# Side-chain swaps in a nanobody designed against MEMO1

The target is the eukaryotic protein MEMO1, or possibly one domain of it. The site spans a helical surface and neighbouring strands.

Target sequence: MQRFSKFLLLPCSYPIKIVPILVGGLSSENEAMYGKLLAKYMDDPRNFFSVSSDFCHWGFRFNYMHYDKIHGPVHKSIEALDRMGMDIIQTGDPDSFKCYLDQFGNTICGRHPISVFLHMLRTCSTNISIGFVRYEQSSQCKTTKDSSVSYASAVAKVDGGKMRHVAS

Starting nanobody sequence: EVQLVESGGGLVQAGGSLRLSCAASGFTFSDHMLYWYRQAPGKEREWVAAIDDEDIAMYADSVKGRFTISRDNSKNTVYLQMNSLKPEDTAVYYCNVLLHRDDGFRSRYWGQGTQVTVSS

In silico complex, binder last:
Amino acid sequence: MQRFSKFLLLPCSYPIKIVPILVGGLSSENEAMYGKLLAKYMDDPRNFFSVSSDFCHWGFRFNYMHYDKIHGPVHKSIEALDRMGMDIIQTGDPDSFKCYLDQFGNTICGRHPISVFLHMLRTCSTNISIGFVRYEQSSQCKTTKDSSVSYASAVAKVDGGKMRHVAS
Amino acid sequence: EVQLVESGGGLVQAGGSLRLSCAASGFTFSDHMLYWYRQAPGKEREWVAAIDDEDIAMYADSVKGRFTISRDNSKNTVYLQMNSLKPEDTAVYYCNVLLHRDDGFRSRYWGQGTQVTVSS
Repeated sequence: MQRFSKFLLLPCSYPIKIVPILVGGLSSENEAMYGKLLAKYMDDPRNFFSVSSDFCHWGFRFNYMHYDKIHGPVHKSIEALDRMGMDIIQTGDPDSFKCYLDQFGNTICGRHPISVFLHMLRTCSTNISIGFVRYEQSSQCKTTKDSSVSYASAVAKVDGGKMRHVAS
Repeated sequence: EVQLVESGGGLVQAGGSLRLSCAASGFTFSDHMLYWYRQAPGKEREWVAAIDDEDIAMYADSVKGRFTISRDNSKNTVYLQMNSLKPEDTAVYYCNVLLHRDDGFRSRYWGQGTQVTVSS
């Protein structure tokens, strides 16, 4: 069962409204459409977006056992696969992310909400950078009898004052 | 200082070929993914191809089967072989790298670009 993206609310000193958005299975066309529709909210500084996702679900029970032996043990191959995806997400390009998923089939539960978010970044007028701040695996897989789930968290922020309309 | 310098662009007839090069310096080239982007007049910059540090390549649908990305770590250079060129491939082509910062974010570096013009 795929997991949908979640929005996390951080406490603040003024009224906050939460808009929960559950993202089901989407075509690439619909991901682009929803990204365009939501992009205007990204340009409003009163809005905050938080997206978390599981990354690789590895093992026989997940029907996914990608392994490139050049990395040595299985868990290192899983990490390399996940970090390639994270690098691609940090480019902000939804097309390269789609190609990565098509080519490697990584079992990322939040693939659809991530794609919607990348389309929002492509459409919005604000220059936003993405940084991954955490990566973990539930266990270190070593053999085909093992399984794990990878976790990653990213934050997006307005890219520094250098590009900026800091004064605007 | 990080530098990326593209070369090899030019004017070519439809159906022709060009090979672009991007010479890199100022970082450990062999450790990073390299990207090619392009920007046609009046359009947004778009991703074309990527190659990781293990020579695994990815391509945008519009160029699959026609373009080949490769790298030579001994020369700190990434290449884009462009075959069967079409007028819609006319653009400025840029190479790009993301480098790690101390704060967990990446800094994105671009070359100055090289013009490719495909005439019908």

Numbering is sequential along each chain, with no antibody scheme. Every swap is in the binder, whose recognition loops are CDR1, CDR2 and CDR3. All structures and outcomes here are computed predictions, with no laboratory measurement behind them.

## Serine in place of Glu54

Problem: Compared with the starting design, does this CDR2 mutant have improved predicted binding?

Solution: Yes, predicted binding improves, and the swap is kept. Both side chains only graze target Ile70 and His71, so contacts do not explain the gain. Shedding negative charge may help.

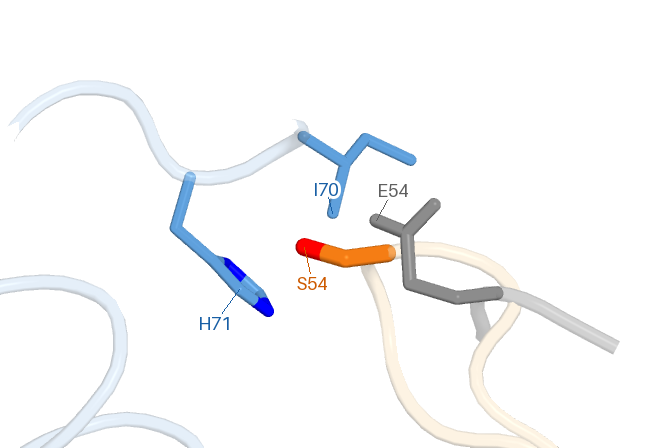
Serine (orange) in place of Glu54 (gray), with target Ile70 and His71 (blue). In every panel, a dashed line is a polar contact in that particular model; a bond that most other predictions lack is treated as absent in the text.

## Asparagine in place of Ser54, tyrosine in place of Phe105

Problem: Consider these swaps in CDR2 and CDR3. Do they raise, lower or preserve modelled binding?

Solution: They lower it and are dropped. Asn54 rests against target His71, while Tyr105 keeps phenylalanine's contacts on the target strands. The added hydroxyl may be costly to bury, but either swap could be responsible.

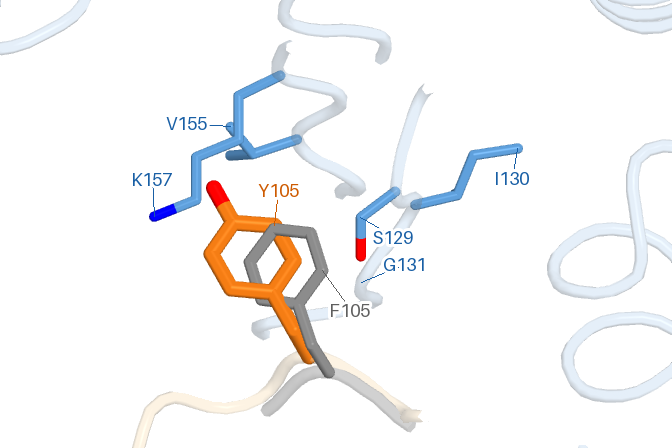
Tyrosine in place of Phe105, with target Ser129, Ile130, Gly131, Val155 and Lys157.

## Glycine in place of Asp55

Problem: True or false: this CDR2 swap boosts predicted affinity.

Solution: True, predicted affinity goes up, and Gly55 joins Ser54 in the best design so far. Neither residue at 55 touches the target consistently, but binder Gly104 gains a backbone-to-backbone hydrogen bond with target Phe132. Flexibility or lost charge may help indirectly.

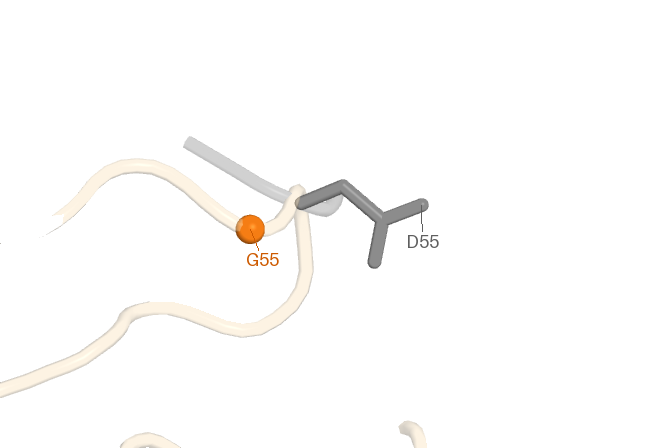
Glycine in place of Asp55, with no target residue near enough to draw.

## Threonine in place of Met58

Problem: What would you expect from this CDR2 swap?

Solution: Expect much weaker binding, so Met58 stays. Methionine nestles against target Ile88, Cys99, Tyr100 and Phe104, whereas the mutant cannot be placed reliably. Short, polar threonine probably fails to fill this hydrophobic patch.

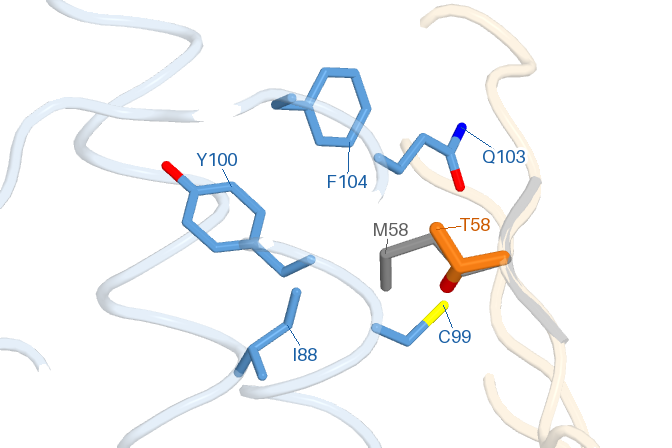
Threonine in place of Met58, overlaid on the earlier pose, with target Ile88, Cys99, Tyr100 and Phe104.

## Leucine in place of Asp52, asparagine in place of Asp103

Problem: Determine whether computed binding rises after these swaps.

Solution: No, it falls sharply, and both are discarded. Beforehand, CDR2's Asp52 lies against target Met84 and CDR3's Asp103 skims target Val133. The mutant has no dependable pose, leaving the cause unresolved.

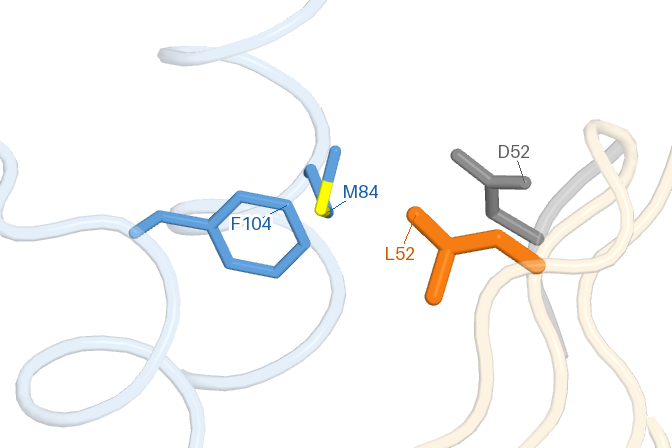
Leucine in place of Asp52, with target Met84 and Phe104.

## Alanine in place of Gly104

Problem: Compared with the best design so far, does this CDR3 mutant have improved predicted binding?

Solution: No, predicted binding declines, and Gly104 stays. Its backbone forms hydrogen bonds with target Gln90 and Phe132, and alanine loses both. The extra methyl group may crowd the strand or disfavor the required backbone bend.

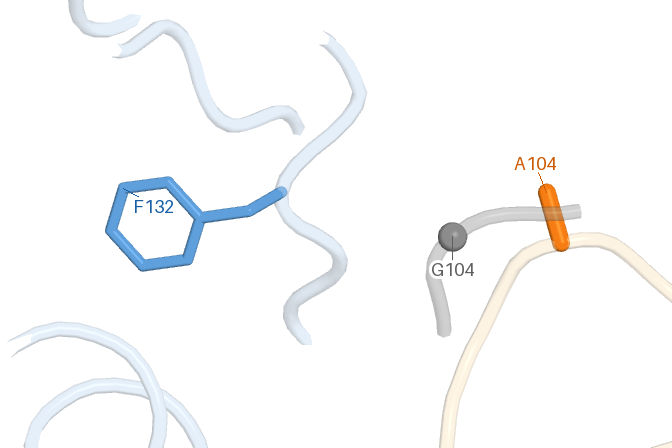
Alanine in place of Gly104, with target Phe132.

## Aspartate in place of Arg106

Problem: Consider this charge reversal in CDR3. Does it raise, lower or preserve modelled binding?

Solution: It lowers it greatly and is dropped. Aspartate keeps a hydrogen bond to target Gln90 but loses arginine's salt bridge with target Asp87, which it probably repels. A new hydrogen bond from binder His100 to Asp87 does not compensate.

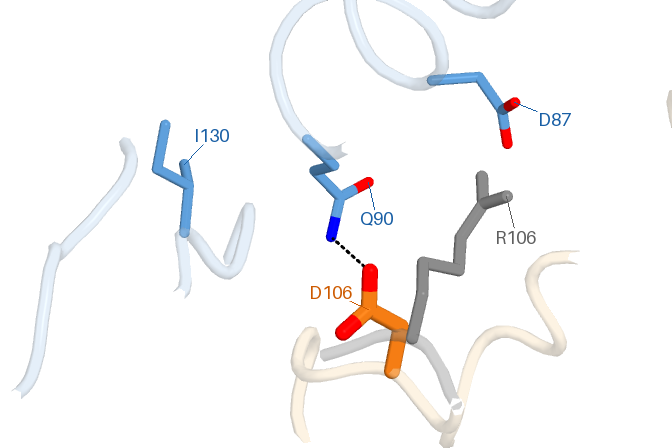
Aspartate in place of Arg106, with target Asp87, Gln90 and Ile130.

## Glycine in place of Phe105

Problem: True or false: this CDR3 swap boosts predicted affinity.

Solution: False; predicted affinity drops steeply, so Phe105 stays. Its ring covers target Ser129, Ile130, Gly131, Val155 and Lys157, while glycine scarcely reaches Ser129. Binder Arg101 gains a salt bridge with target Asp159, but binder Gly104 loses both hydrogen bonds, suggesting that the ring also steadies the loop.

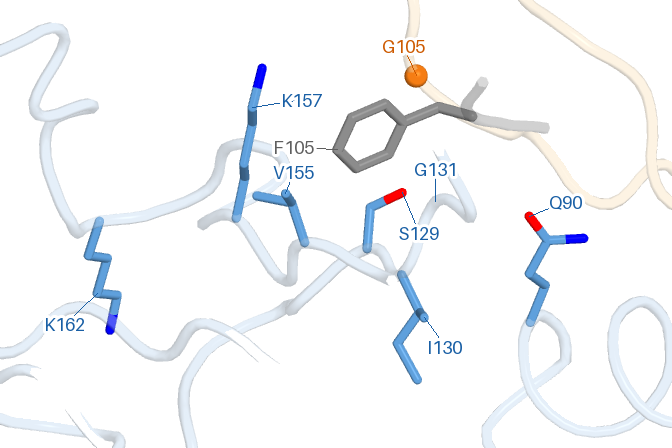
Glycine in place of Phe105, with target Ser129, Ile130, Gly131, Val155 and Lys157.

## Glutamine in place of Met33

Problem: What would you expect from this CDR1 swap?

Solution: Expect far weaker binding, so Met33 remains. Methionine sits against target Met84, Asp87 and Ile88; with glutamine, the binder's placement is uncertain. The two are similar in size, so the likely trouble is a polar amide on a largely greasy surface.

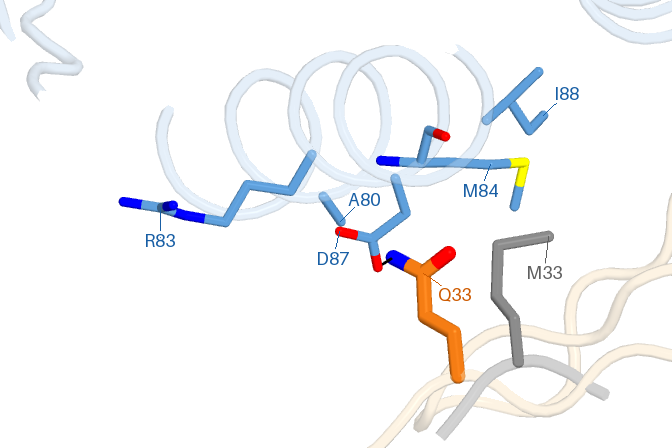
Glutamine in place of Met33, with target Met84, Asp87 and Ile88.

## Lysine in place of Arg101, serine in place of Phe105

Problem: Determine whether computed binding rises after these CDR3 swaps.

Solution: No, it falls a long way, and neither is kept. Position 101 has no lasting contact before or after, and serine merely brushes target Lys157. The binder shifts, its Leu98 leaves target Thr91, and its Gly104 loses both hydrogen bonds. Losing the ring plausibly contributes, though this pair cannot isolate it.

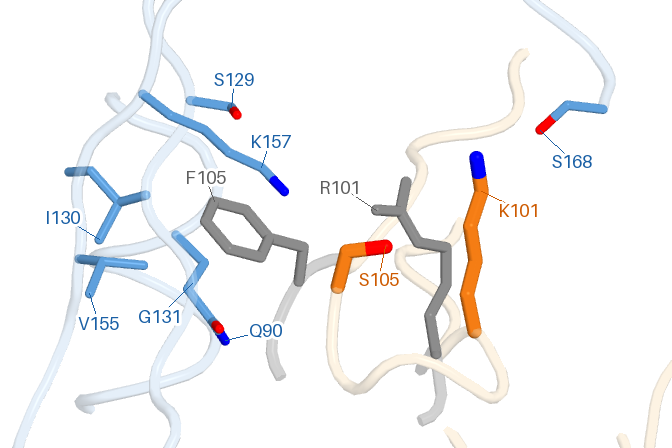
Serine in place of Phe105 and lysine in place of Arg101, with target Ser129, Val155, Lys157 and Ser168.

## Methionine in place of Leu98, asparagine in place of Phe105

Problem: Does this CDR3 mutant improve on the predicted binding of the best design so far?

Solution: No, predicted binding declines severely, and both swaps go. Met98 preserves leucine's contacts with target Gln90 and Thr91, but Asn105 only grazes target Lys157. Binder Gly104 loses both hydrogen bonds and binder Arg106 its salt bridge, consistent with a loosened loop.

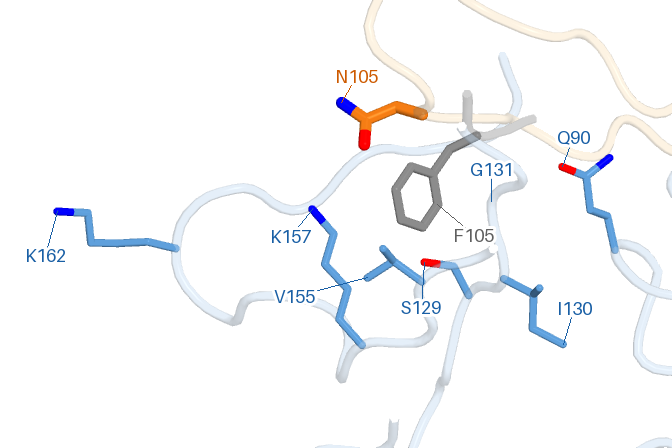
Asparagine in place of Phe105, with target Ser129, Ile130, Val155 and Lys157.

## Glycine in place of Ala57, tyrosine in place of Arg101

Problem: Consider these CDR2 and CDR3 swaps. Do they raise, lower or preserve modelled binding?

Solution: They lower it and are set aside. Gly57 retains the backbone hydrogen bond to target Gln103. Tyr101 newly meets target Arg164, His165 and Val166, and binder Asp103 forms a salt bridge with target Lys157. However, binder Gly104 loses both hydrogen bonds, which may outweigh those gains.

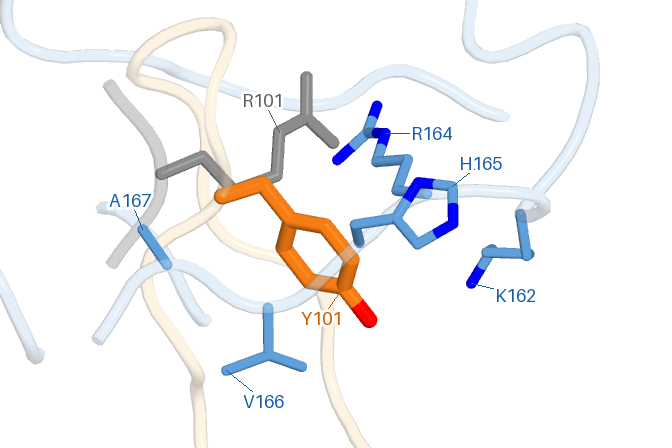
Tyrosine in place of Arg101, with target Arg164, His165 and Val166.

## Asparagine in place of Arg106

Problem: True or false: this CDR3 swap boosts predicted affinity.

Solution: False; predicted affinity goes down, and Arg106 stays. Asparagine still hydrogen-bonds to target Gln90, but binder Gly104 no longer does, and the salt bridge to target Asp87 disappears. The loss is milder than with aspartate, which fits a preference for positive charge here.

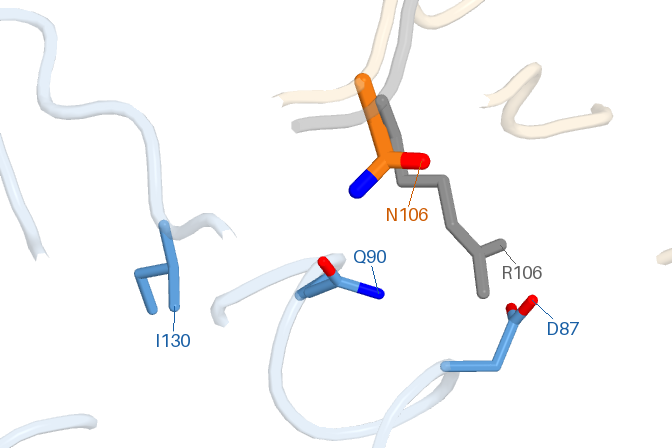
Asparagine in place of Arg106, with target Asp87, Gln90 and Ile130.

## Isoleucine in place of Phe105

Problem: What would you expect from this CDR3 swap?

Solution: Expect weaker binding, so Phe105 remains. Of the ring's target partners, isoleucine keeps only Lys157, and both hydrogen bonds from binder Gly104 vanish. Being hydrophobic seems insufficient without the ring's reach and flat shape.

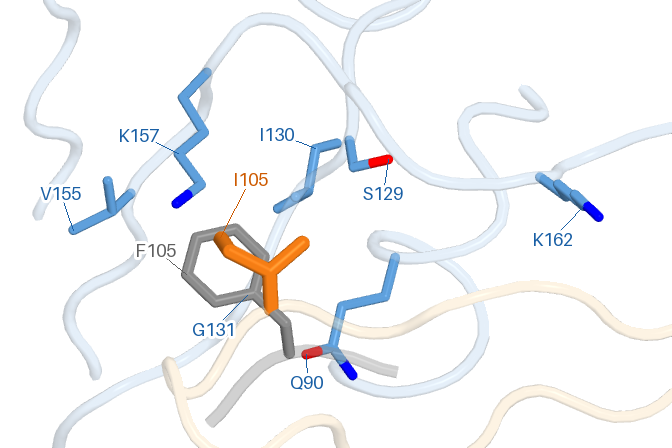
Isoleucine in place of Phe105, with target Ser129, Ile130, Val155 and Lys157.

## Lysine in place of Arg101

Problem: Determine whether computed binding rises after this CDR3 swap alone.

Solution: No, it falls, and Arg101 stays. Arginine has no stable partner, whereas lysine forms a salt bridge with target Asp159. Binder Gly104 loses both hydrogen bonds, so the new pairing may pull the loop out of position.

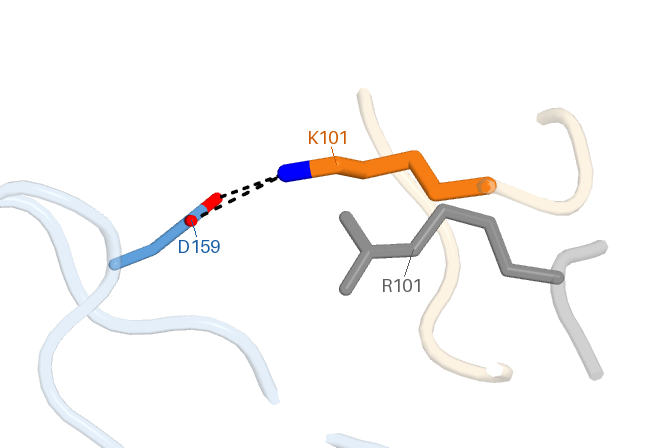
Lysine in place of Arg101, with target Asp159 and the earlier binder overlaid on the new pose.

## Arginine in place of Tyr35, glycine in place of Arg101

Problem: Do these CDR1 and CDR3 swaps improve predicted binding over the best design so far?

Solution: No, predicted binding declines sharply, and both are dropped. Arg35 still touches target Thr91 but lacks tyrosine's hydrogen bond to target Asp87, while position 101 remains unengaged. Binder Met33 leaves target Asp87 and Ile88, and binder Gly104 releases target Gln90, although binder Asp103 pairs with target Lys157. Arg35 may disturb packing on the helix, but its share is unknown.

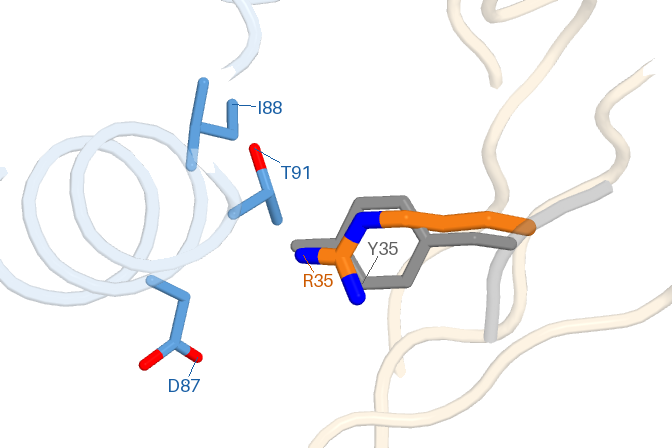
Arginine in place of Tyr35, with target Asp87, Ile88 and Thr91.

## Tyrosine in place of Ser54

Problem: Consider this CDR2 swap. Does it raise, lower or preserve modelled binding?

Solution: It roughly preserves it, and Ser54 stays. Tyrosine lies against target Ile70 and His71, which serine hardly reaches, but binder Gly104 loses its hydrogen bond to target Gln90. The changes may cancel, or both may matter little.

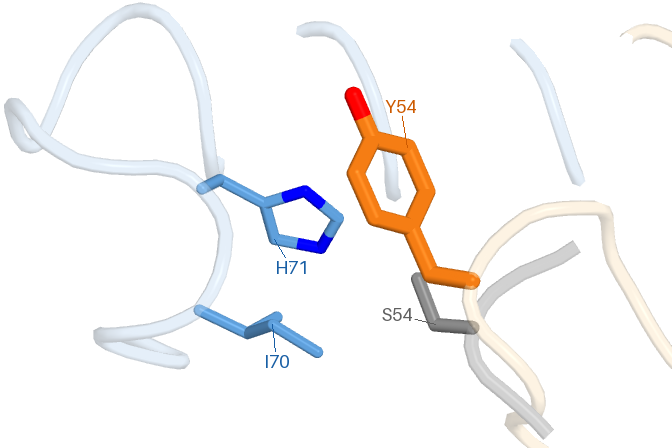
Tyrosine in place of Ser54, with target Ile70 and His71.

## Leucine in place of Tyr59, glutamine in place of Arg108

Problem: True or false: these CDR2 and CDR3 swaps boost predicted affinity.

Solution: True, predicted affinity goes up, and both are kept. Leu59 brushes target Cys99 and Gln103, where tyrosine brushes only Cys99. Gln108 gives up arginine's hydrogen bond to the backbone of target Thr91. These contacts do not explain the gain, and neither swap can be credited alone.

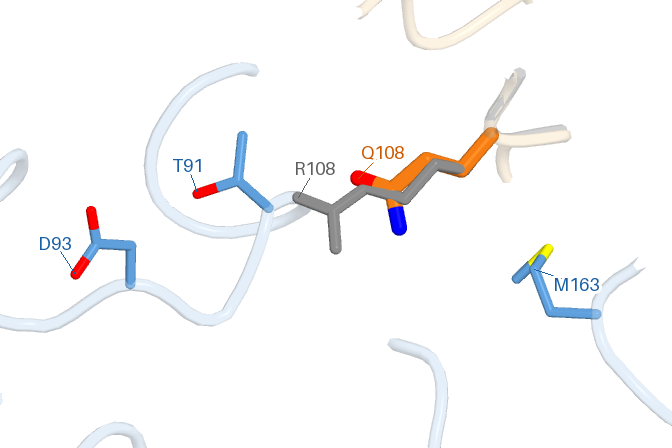
Glutamine in place of Arg108, with target Thr91, Asp93 and Met163.

## The resulting design

The best design overall carries Ser54, Gly55, Leu59 and Gln108. It is predicted to bind far better than the start, with a confidently modelled interface.

Final sequence: EVQLVESGGGLVQAGGSLRLSCAASGFTFSDHMLYWYRQAPGKEREWVAAIDDSGIAMLADSVKGRFTISRDNSKNTVYLQMNSLKPEDTAVYYCNVLLHRDDGFRSQYWGQGTQVTVSS

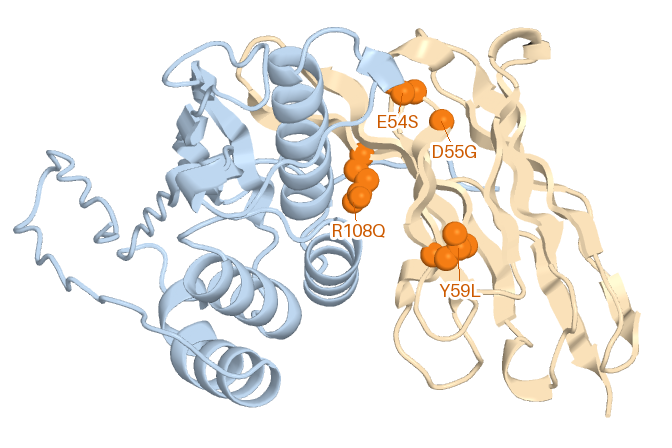
The whole complex, with MEMO1 pale blue, the binder pale orange and side chains that differ from the start as orange spheres.

## What MEMO1 wants from a binder

On the target helices, the predictions favor long hydrophobic side chains at binder positions 33 and 58, where methionine outperforms the polar replacements tried. Target Asp87 appears well served by a positive charge from binder Arg106 and, less certainly, a hydrogen bond from binder Tyr35.

On the target strands, they favor phenylalanine at binder position 105, with glycine at 104 bonding through its backbone to target Phe132. Around this core, they favor neutral residues over acids at binder positions 54 and 55, and Leu59 together with Gln108.

The predictions argue against polar replacements for the two methionines, smaller side chains at 105, loss of positive charge at 106, and new peripheral contacts that cost the binder its Gly104 hydrogen bonds.